User: A phenylalanine on a helix stands out among the loops at this site on the Kunitz-type serine protease inhibitor LmKTT-1c-like, from Galleria mellonella. How does my 71-residue minibinder meet it?

Target: MYKLIVLMAFLFLHATACDDDDEDDDEPDICNLRLDVGSGSESITRYGFIGSRGCIPFTYKGNGGNANNFSTRSACHRFCIY

Starting binder: SNSAAAALADALEARRLLELAIRKMRRKGVPDDQVALVTRYFTQMKNKKKAKRQLRKLIDVIEALPPDAAS

Structure prediction before any mutation:
Amino acid sequence: MYKLIVLMAFLFLHATACDDDDEDDDEPDICNLRLDVGSGSESITRYGFIGSRGCIPFTYKGNGGNANNFSTRSACHRFCIY
Amino acid sequence: SNSAAAALADALEARRLLELAIRKMRRKGVPDDQVALVTRYFTQMKNKKKAKRQLRKLIDVIEALPPDAAS
Repeated sequence: MYKLIVLMAFLFLHATACDDDDEDDDEPDICNLRLDVGSGSESITRYGFIGSRGCIPFTYKGNGGNANNFSTRSACHRFCIY
Repeated sequence: SNSAAAALADALEARRLLELAIRKMRRKGVPDDQVALVTRYFTQMKNKKKAKRQLRKLIDVIEALPPDAAS
């Protein structure tokens, strides 16, 4: 008797684990994007977040890259840390 | 049904928030290349519910920026 109930509970748990709320996380948050220096010939100081390092400076080349790229350390800290 | 209506509402609100964020970044003197990177990120984002949350936080951060970027 109870072995069937446990089996039904196990199947039910698998069914409920497929919720469709925010499981579509193939697009990382801005703060989890890799630092990307981009391309080009510029030498622009920008700030990006690295989880273990916090907001660190990097030299951005002027083209391409991604949104983990802040013009000031304060902007990076307020968005990714605070 | 309700899921589809919620998804559409999320997309429209995310678009509205992105346009607002662009205006505020430009007013604060955020460099145009940075504005373009932010615009591309949110335009490409599939999860519009997540986009709304991040854009609301971004707008709050932009509003708190010191005005030296604008000078």

Reply: That is target F79, touched by K57, L58 and V61 of binder helix 3. Binder helix 2 meets the target's G65–S71 stretch and I30, and the following loop runs beside target D26 and E27. All structures and binding effects here are computed, not measured.

User: Does the binder gain affinity from R40→K/Q44→R/K46→Y/L65→F?

Reply: No, predicted affinity falls sharply. The binder shifts, losing R40's hydrogen bond to the target G65 backbone and K46's links to target D26 and E27. Binder F65 only grazes target A75. Losing those polar anchors may be the cause. The start remains the incumbent, our best so far.

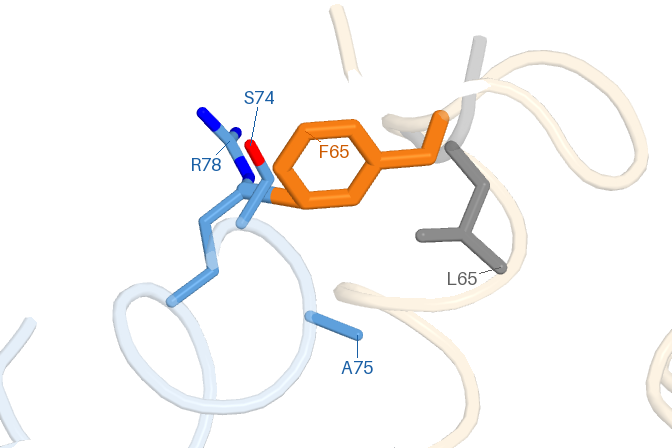
L65→F near target S74, A75 and R78, with the old binder overlaid on the new pose (old side chain gray, new orange, target blue). Throughout, dashed lines are the polar contacts of just the one model drawn; the text counts only contacts that most of the models share.

User: Is L37→F/L58→I/V61→I worse than the incumbent?

Reply: Yes, it is predicted to be far worse, with no reliable pose. Binder L37 lay against target G65, N66 and N69, and the other two against F79. All stay hydrophobic, so shape may be the problem.

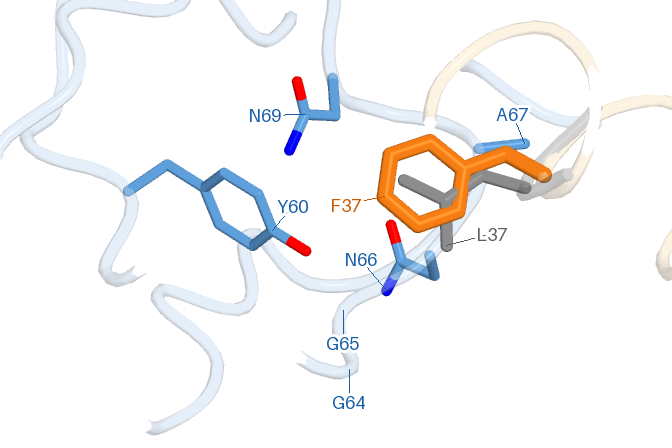
L37→F beside target G65, N66 and N69.

User: Does A6→E/D10→N/L37→N/K46→R make the association less stable?

Reply: No, the modelled association is more stable, and this becomes the incumbent. Where leucine only packed, binder N37 hydrogen-bonds to the backbone of target G64 and N66; an amide suits a glycine-rich loop with accessible backbone. Binder R46 forms salt bridges to target D26 and E27, where lysine bridged only D26. Either could explain the gain, while the helix 1 mutations make no lasting contact.

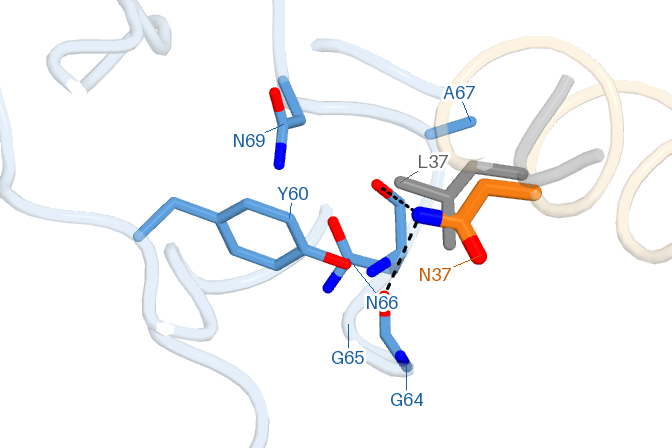
L37→N beside target G64, G65 and N66.

User: Predict the effect of Q34→Y/Y41→N/R53→K/L65→Y on complex formation.

Reply: It is predicted to be strongly disfavoured, and no dependable pose emerges. Binder Y41 hydrogen-bonded to the backbone of target P28 and I30 and lay against I30, L33 and A67. Asparagine is probably too short for that, although binder Q34, which bonded to target S71, changes too.

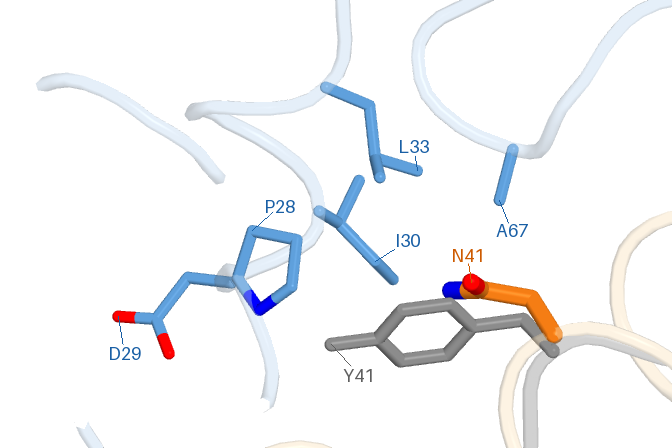
Y41→N overlaid on the earlier pose, near target P28, I30, L33 and A67.

User: With R46→K/R53→F/V61→I, would the complex be more or less stable?

Reply: Much less stable, by prediction. Binder position 46 lets go of target D26 and E27, and its neighbour N47 loses a backbone bond to E27. Binder I61 keeps target R78 and F79 but loses A75. Lysine engaged the acidic loop in the starting design, so it alone may not explain the release.

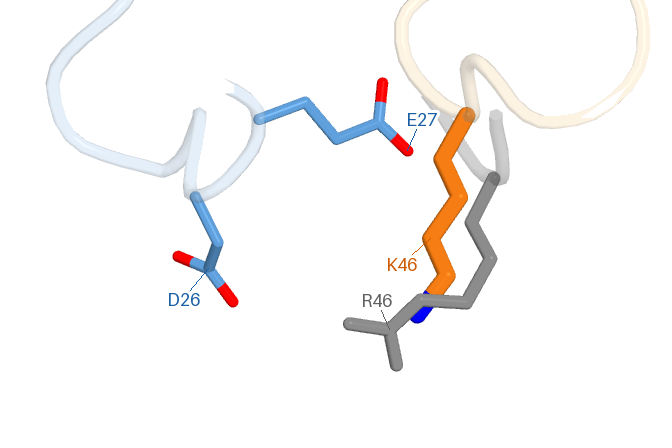
Binder R46→K beside target D26 and E27.

User: True or false: L12→I/D32→E/S71→Q makes a weaker binder.

Reply: False, predicted binding strengthens, and this is the new incumbent. None of these binder positions holds a target contact before or after, so the contacts do not explain the gain.

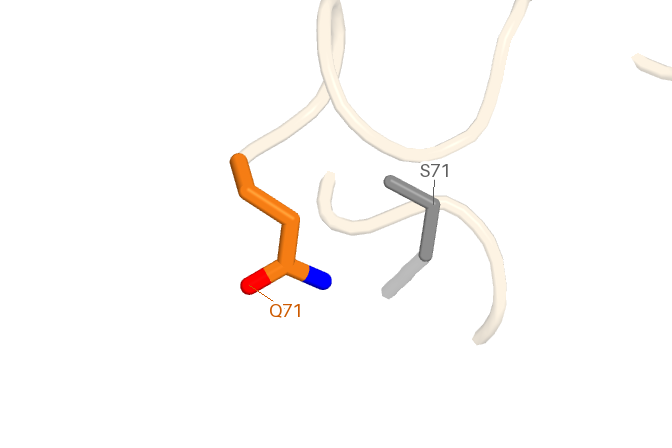
Binder S71→Q, with the old binder overlaid on the new pose and no target residue nearby.

User: Does S3→A/Q34→N/R46→K/Q54→I improve affinity?

Reply: No, computed affinity drops steeply, leaving the pose uncertain. Binder Q34 bonded to target S71, binder R46 to target E27, and binder Q54 rested on target D29. A shorter amide may not reach, and isoleucine offers aspartate no polar partner, but these effects cannot be separated.

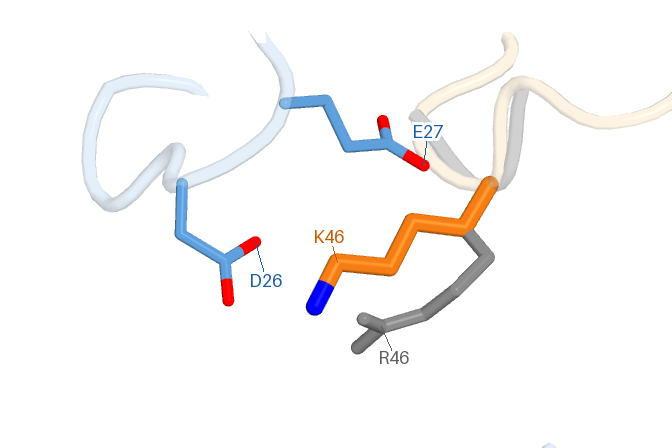
Binder R46→K overlaid on the earlier pose, near target D26 and E27.

User: Is Y41→V/K57→W/V61→D/L65→E a poorer binder than the incumbent?

Reply: Yes, far poorer in the prediction, with no trustworthy placement. Valine lacks the ring and hydroxyl that binder Y41 used around target I30. Tryptophan removes the amine that bonded to the backbone of target F79 and Y82, and aspartate puts charge where binder V61 met F79. Any of these could hurt.

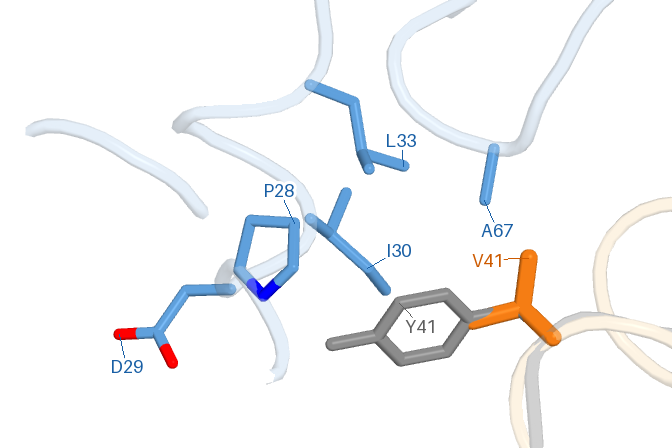
Y41→V overlaid on the earlier pose, near target P28, I30, L33 and A67.

User: Does S1→M/D33→F/R46→K/K57→R destabilize the association?

Reply: Yes, it is expected to be much less stable. Binder F33 lies against target R46 and Y60 but cannot form aspartate's salt bridge to that arginine. Binder R57 keeps the backbone bond to target F79 and loses the one to Y82. Packing seems not to compensate for the lost polar pairings.

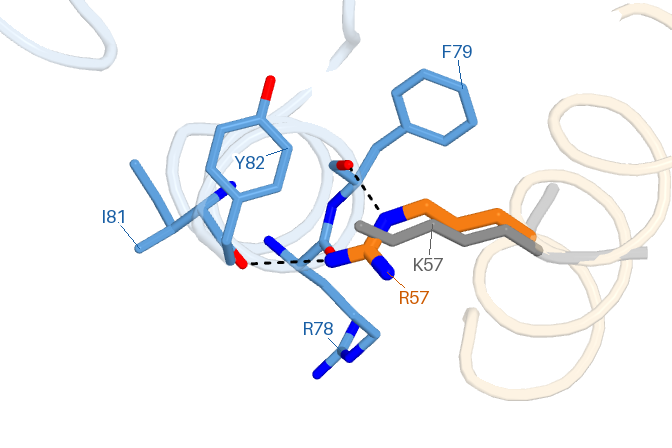
K57→R beside target R78, F79, I81 and Y82.

User: What would D33→L/R46→H/Q54→N/V61→Q do to complex formation?

Reply: It is predicted to be heavily disfavoured, without a settled pose. Leucine removes the charge facing target R46, histidine brings little positive charge to target E27, and glutamine puts a polar group by target F79. Several parts of the interface probably suffer together.

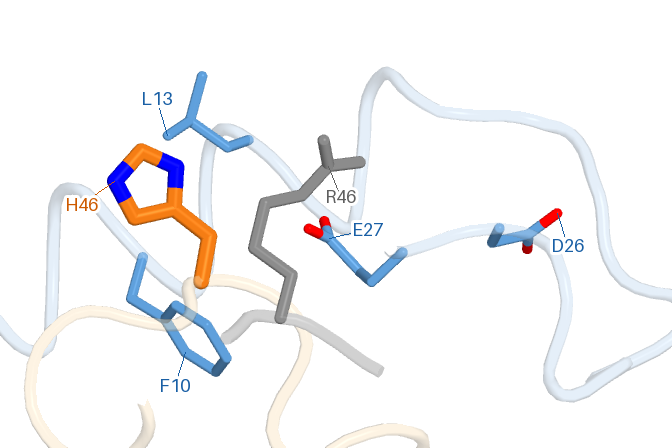
Binder R46→H with target F10, L13, D26 and E27.

User: If D33→E/R40→Y/Q44→M/K49→D went in, would stability rise or fall?

Reply: Modelled stability falls a long way. The binder repositions, and its E33 makes no salt bridge to target R46 despite keeping the charge, which suggests that reach matters. Binder Y40 loses the bond to target G65, and the binder loop loses its backbone bonds to target E27.

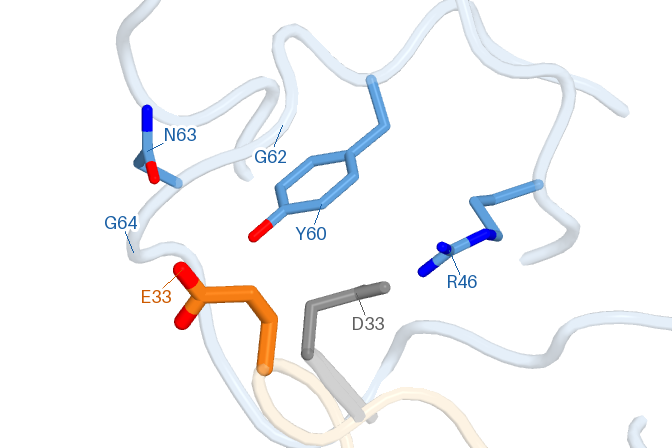
D33→E near target R46, Y60 and G62.

User: True or false: A7→L/Q34→V/F42→W/R46→T weakens binding.

Reply: True, predicted binding is much weaker. Binder V34 cannot make glutamine's hydrogen bond to target S71, and binder T46, N47 and K50 lose their bonds to target E27. Binder W42 still meets target I30, so the polar losses look the likelier cause.

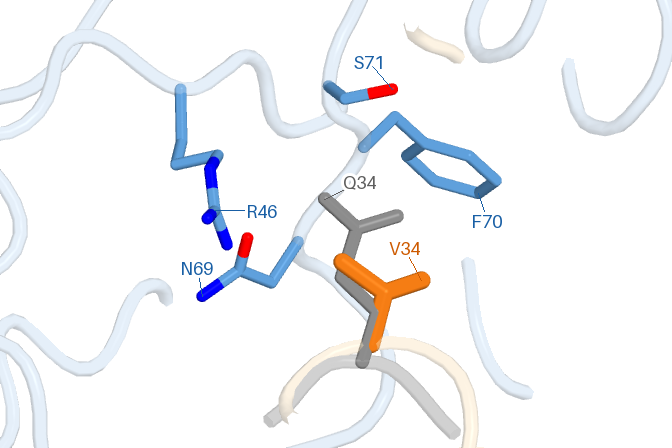
Q34→V near target R46, N69, F70 and S71.

User: Is S3→Y/A4→G/V38→A/K49→L a gain-of-affinity mutant?

Reply: No, expected affinity is far lower, and the pose is unresolved. Only binder V38 even brushed the target, at A67, so contacts explain little. Glycine in helix 1 or a smaller side chain in helix 2 might unsettle the binder's fold.

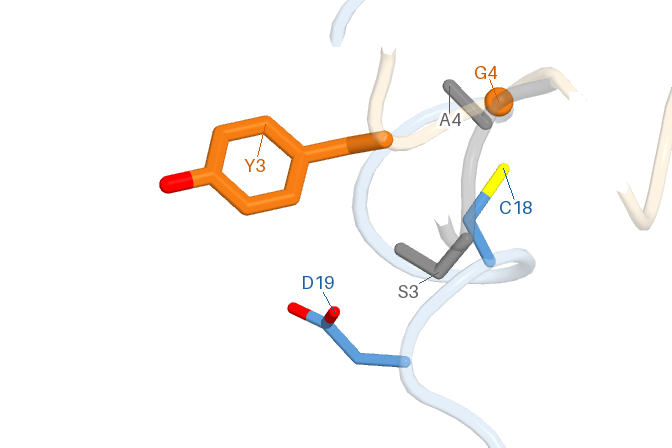
S3→Y/A4→G overlaid on the earlier pose, near target C18 and D19.

User: Does N37→R/R46→K/K57→R/L58→F bind worse than the incumbent?

Reply: Yes, it is computed to be far worse. Binder R37 gains hydrogen bonds to target Y60 and N69 but brings its positive charge near target R46. Binder R57 leaves target F79 and Y82, and binder Q34 loses its bond to target S71. Repulsion and lost anchors plausibly outweigh the new contacts.

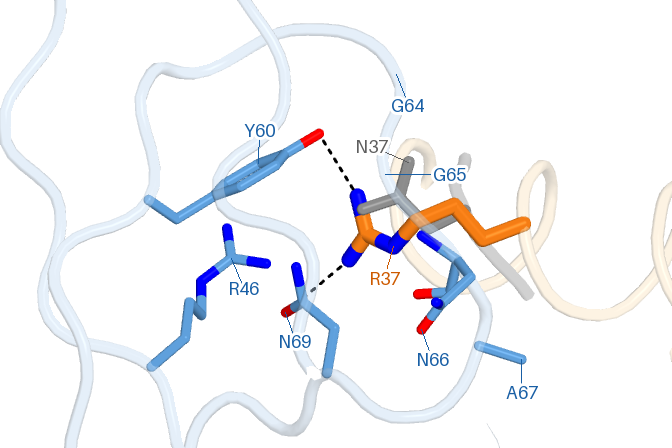
N37→R near target R46, Y60, N66 and N69.

User: Does K49→M/K50→H/L58→I loosen the association?

Reply: Yes, greatly, according to the prediction. Binder K50 formed a salt bridge with target D29 and bonded to the E27 backbone; histidine, shorter and mostly neutral, offers just a hydrogen bond to D29. Binder Y41 also loses its bond to target I30. Binder I58 still touches target F79, so the trouble may lie along the acidic loop.

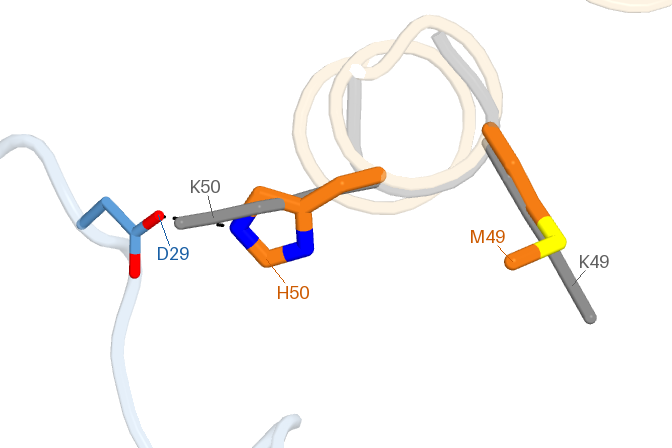
K50→H/K49→M near target D29, with the old binder overlaid on the new pose.

User: Predict how R15→E/K52→I/I62→V/E63→D affects complex formation.

Reply: It is predicted to be favoured, and this mutant becomes the incumbent. These positions in binder helices 1 and 3 have no persistent target contact in either version. An effect on the binder's own packing or charge is possible, but the contacts give no answer.

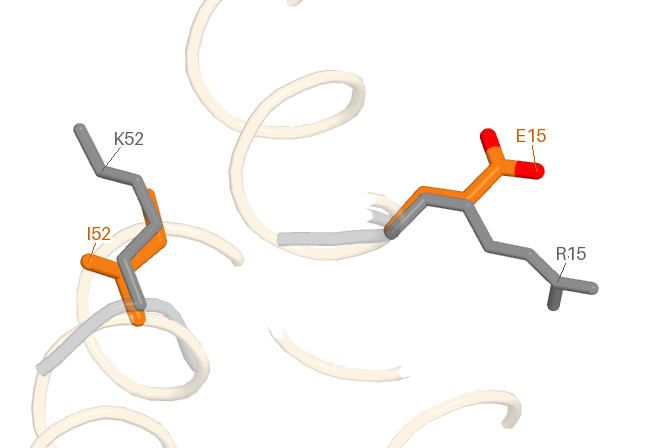
R15→E/K52→I, with no target residue close enough to draw.

User: Would D33→S/V38→I/K50→P/V61→I leave the complex more or less stable?

Reply: Far less stable as modelled, with no convincing pose. Binder D33 and K50 give up the charges that paired with target R46 and D29, respectively. Proline may also distort helix 3, and the two isoleucines cannot be judged separately.

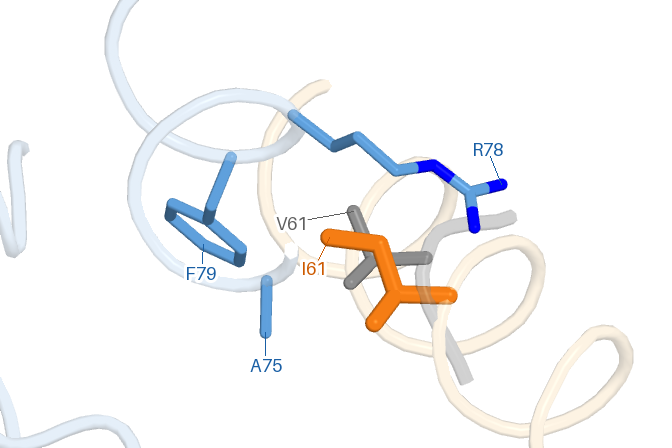
V61→I beside target A75, R78 and F79.

User: True or false: E19→M/R27→E/N37→L makes the binder weaker.

Reply: False; predicted binding hardly moves, and the incumbent stays. Binder L37 trades asparagine's backbone bonds for packing against target G65, N66 and N69, while the helix 1 mutations stay off the interface. Both residues seem acceptable here, which cautions against crediting the earlier gain to N37 alone.

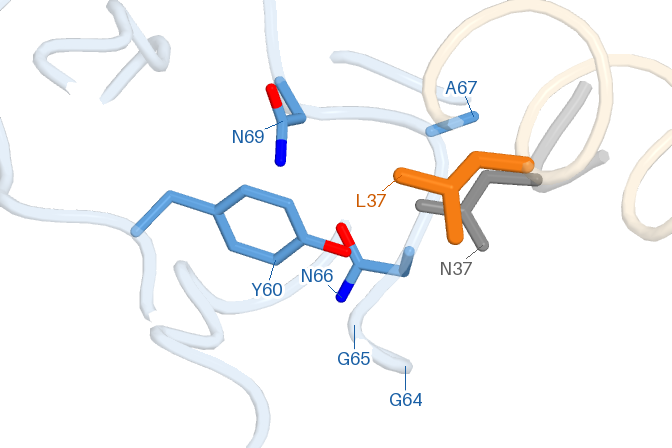
N37→L beside target G64, G65, N66 and N69.

User: Which design is best overall?

Reply: The one carrying A6→E/D10→N/L37→N/K46→R, L12→I/D32→E/S71→Q and R15→E/K52→I/I62→V/E63→D. It is predicted to bind far better than the start, with a confidently modelled interface.

Its sequence: SNSAAEALANAIEAERLLELAIRKMRRKGVPEDQVANVTRYFTQMRNKKKAIRQLRKLIDVVDALPPDAAQ

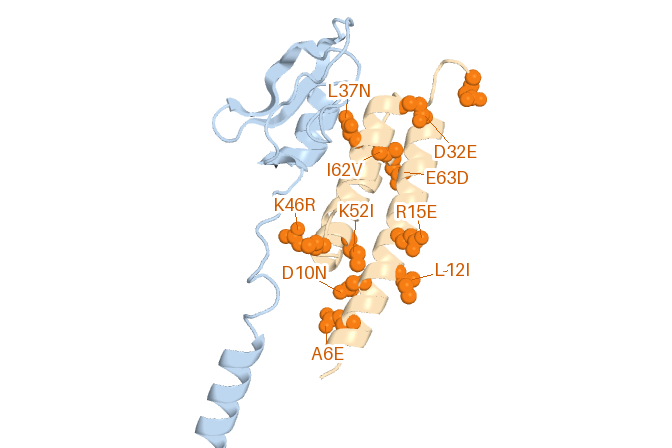
The final complex, with the target pale blue, the binder pale orange and side chains changed from the start as orange spheres.

User: What does this target want from a binder?

Reply: The predictions favor positive side chains along its acidic stretch: binder R46, K49 and K50 pair with target E27, D21 and D29, respectively, while the binder loop's backbone also holds E27.

On binder helix 2, they favor a short acid at 33 for target R46, glutamine at 34 for target S71, asparagine or leucine at 37, and arginine at 40 for the target G65 backbone. Tyrosine at 41 combines packing and hydrogen bonding around target I30. On helix 3, they favor aliphatic L58 and V61 against target F79, with K57 reaching its backbone.

They argue against losing those salt bridges, shrinking binder Y41, bringing positive charge near target R46, or making binder position 61 polar. Even conservative interface swaps appear in mutants predicted to be far worse. Since mutations always come in groups here, each preference remains an inference.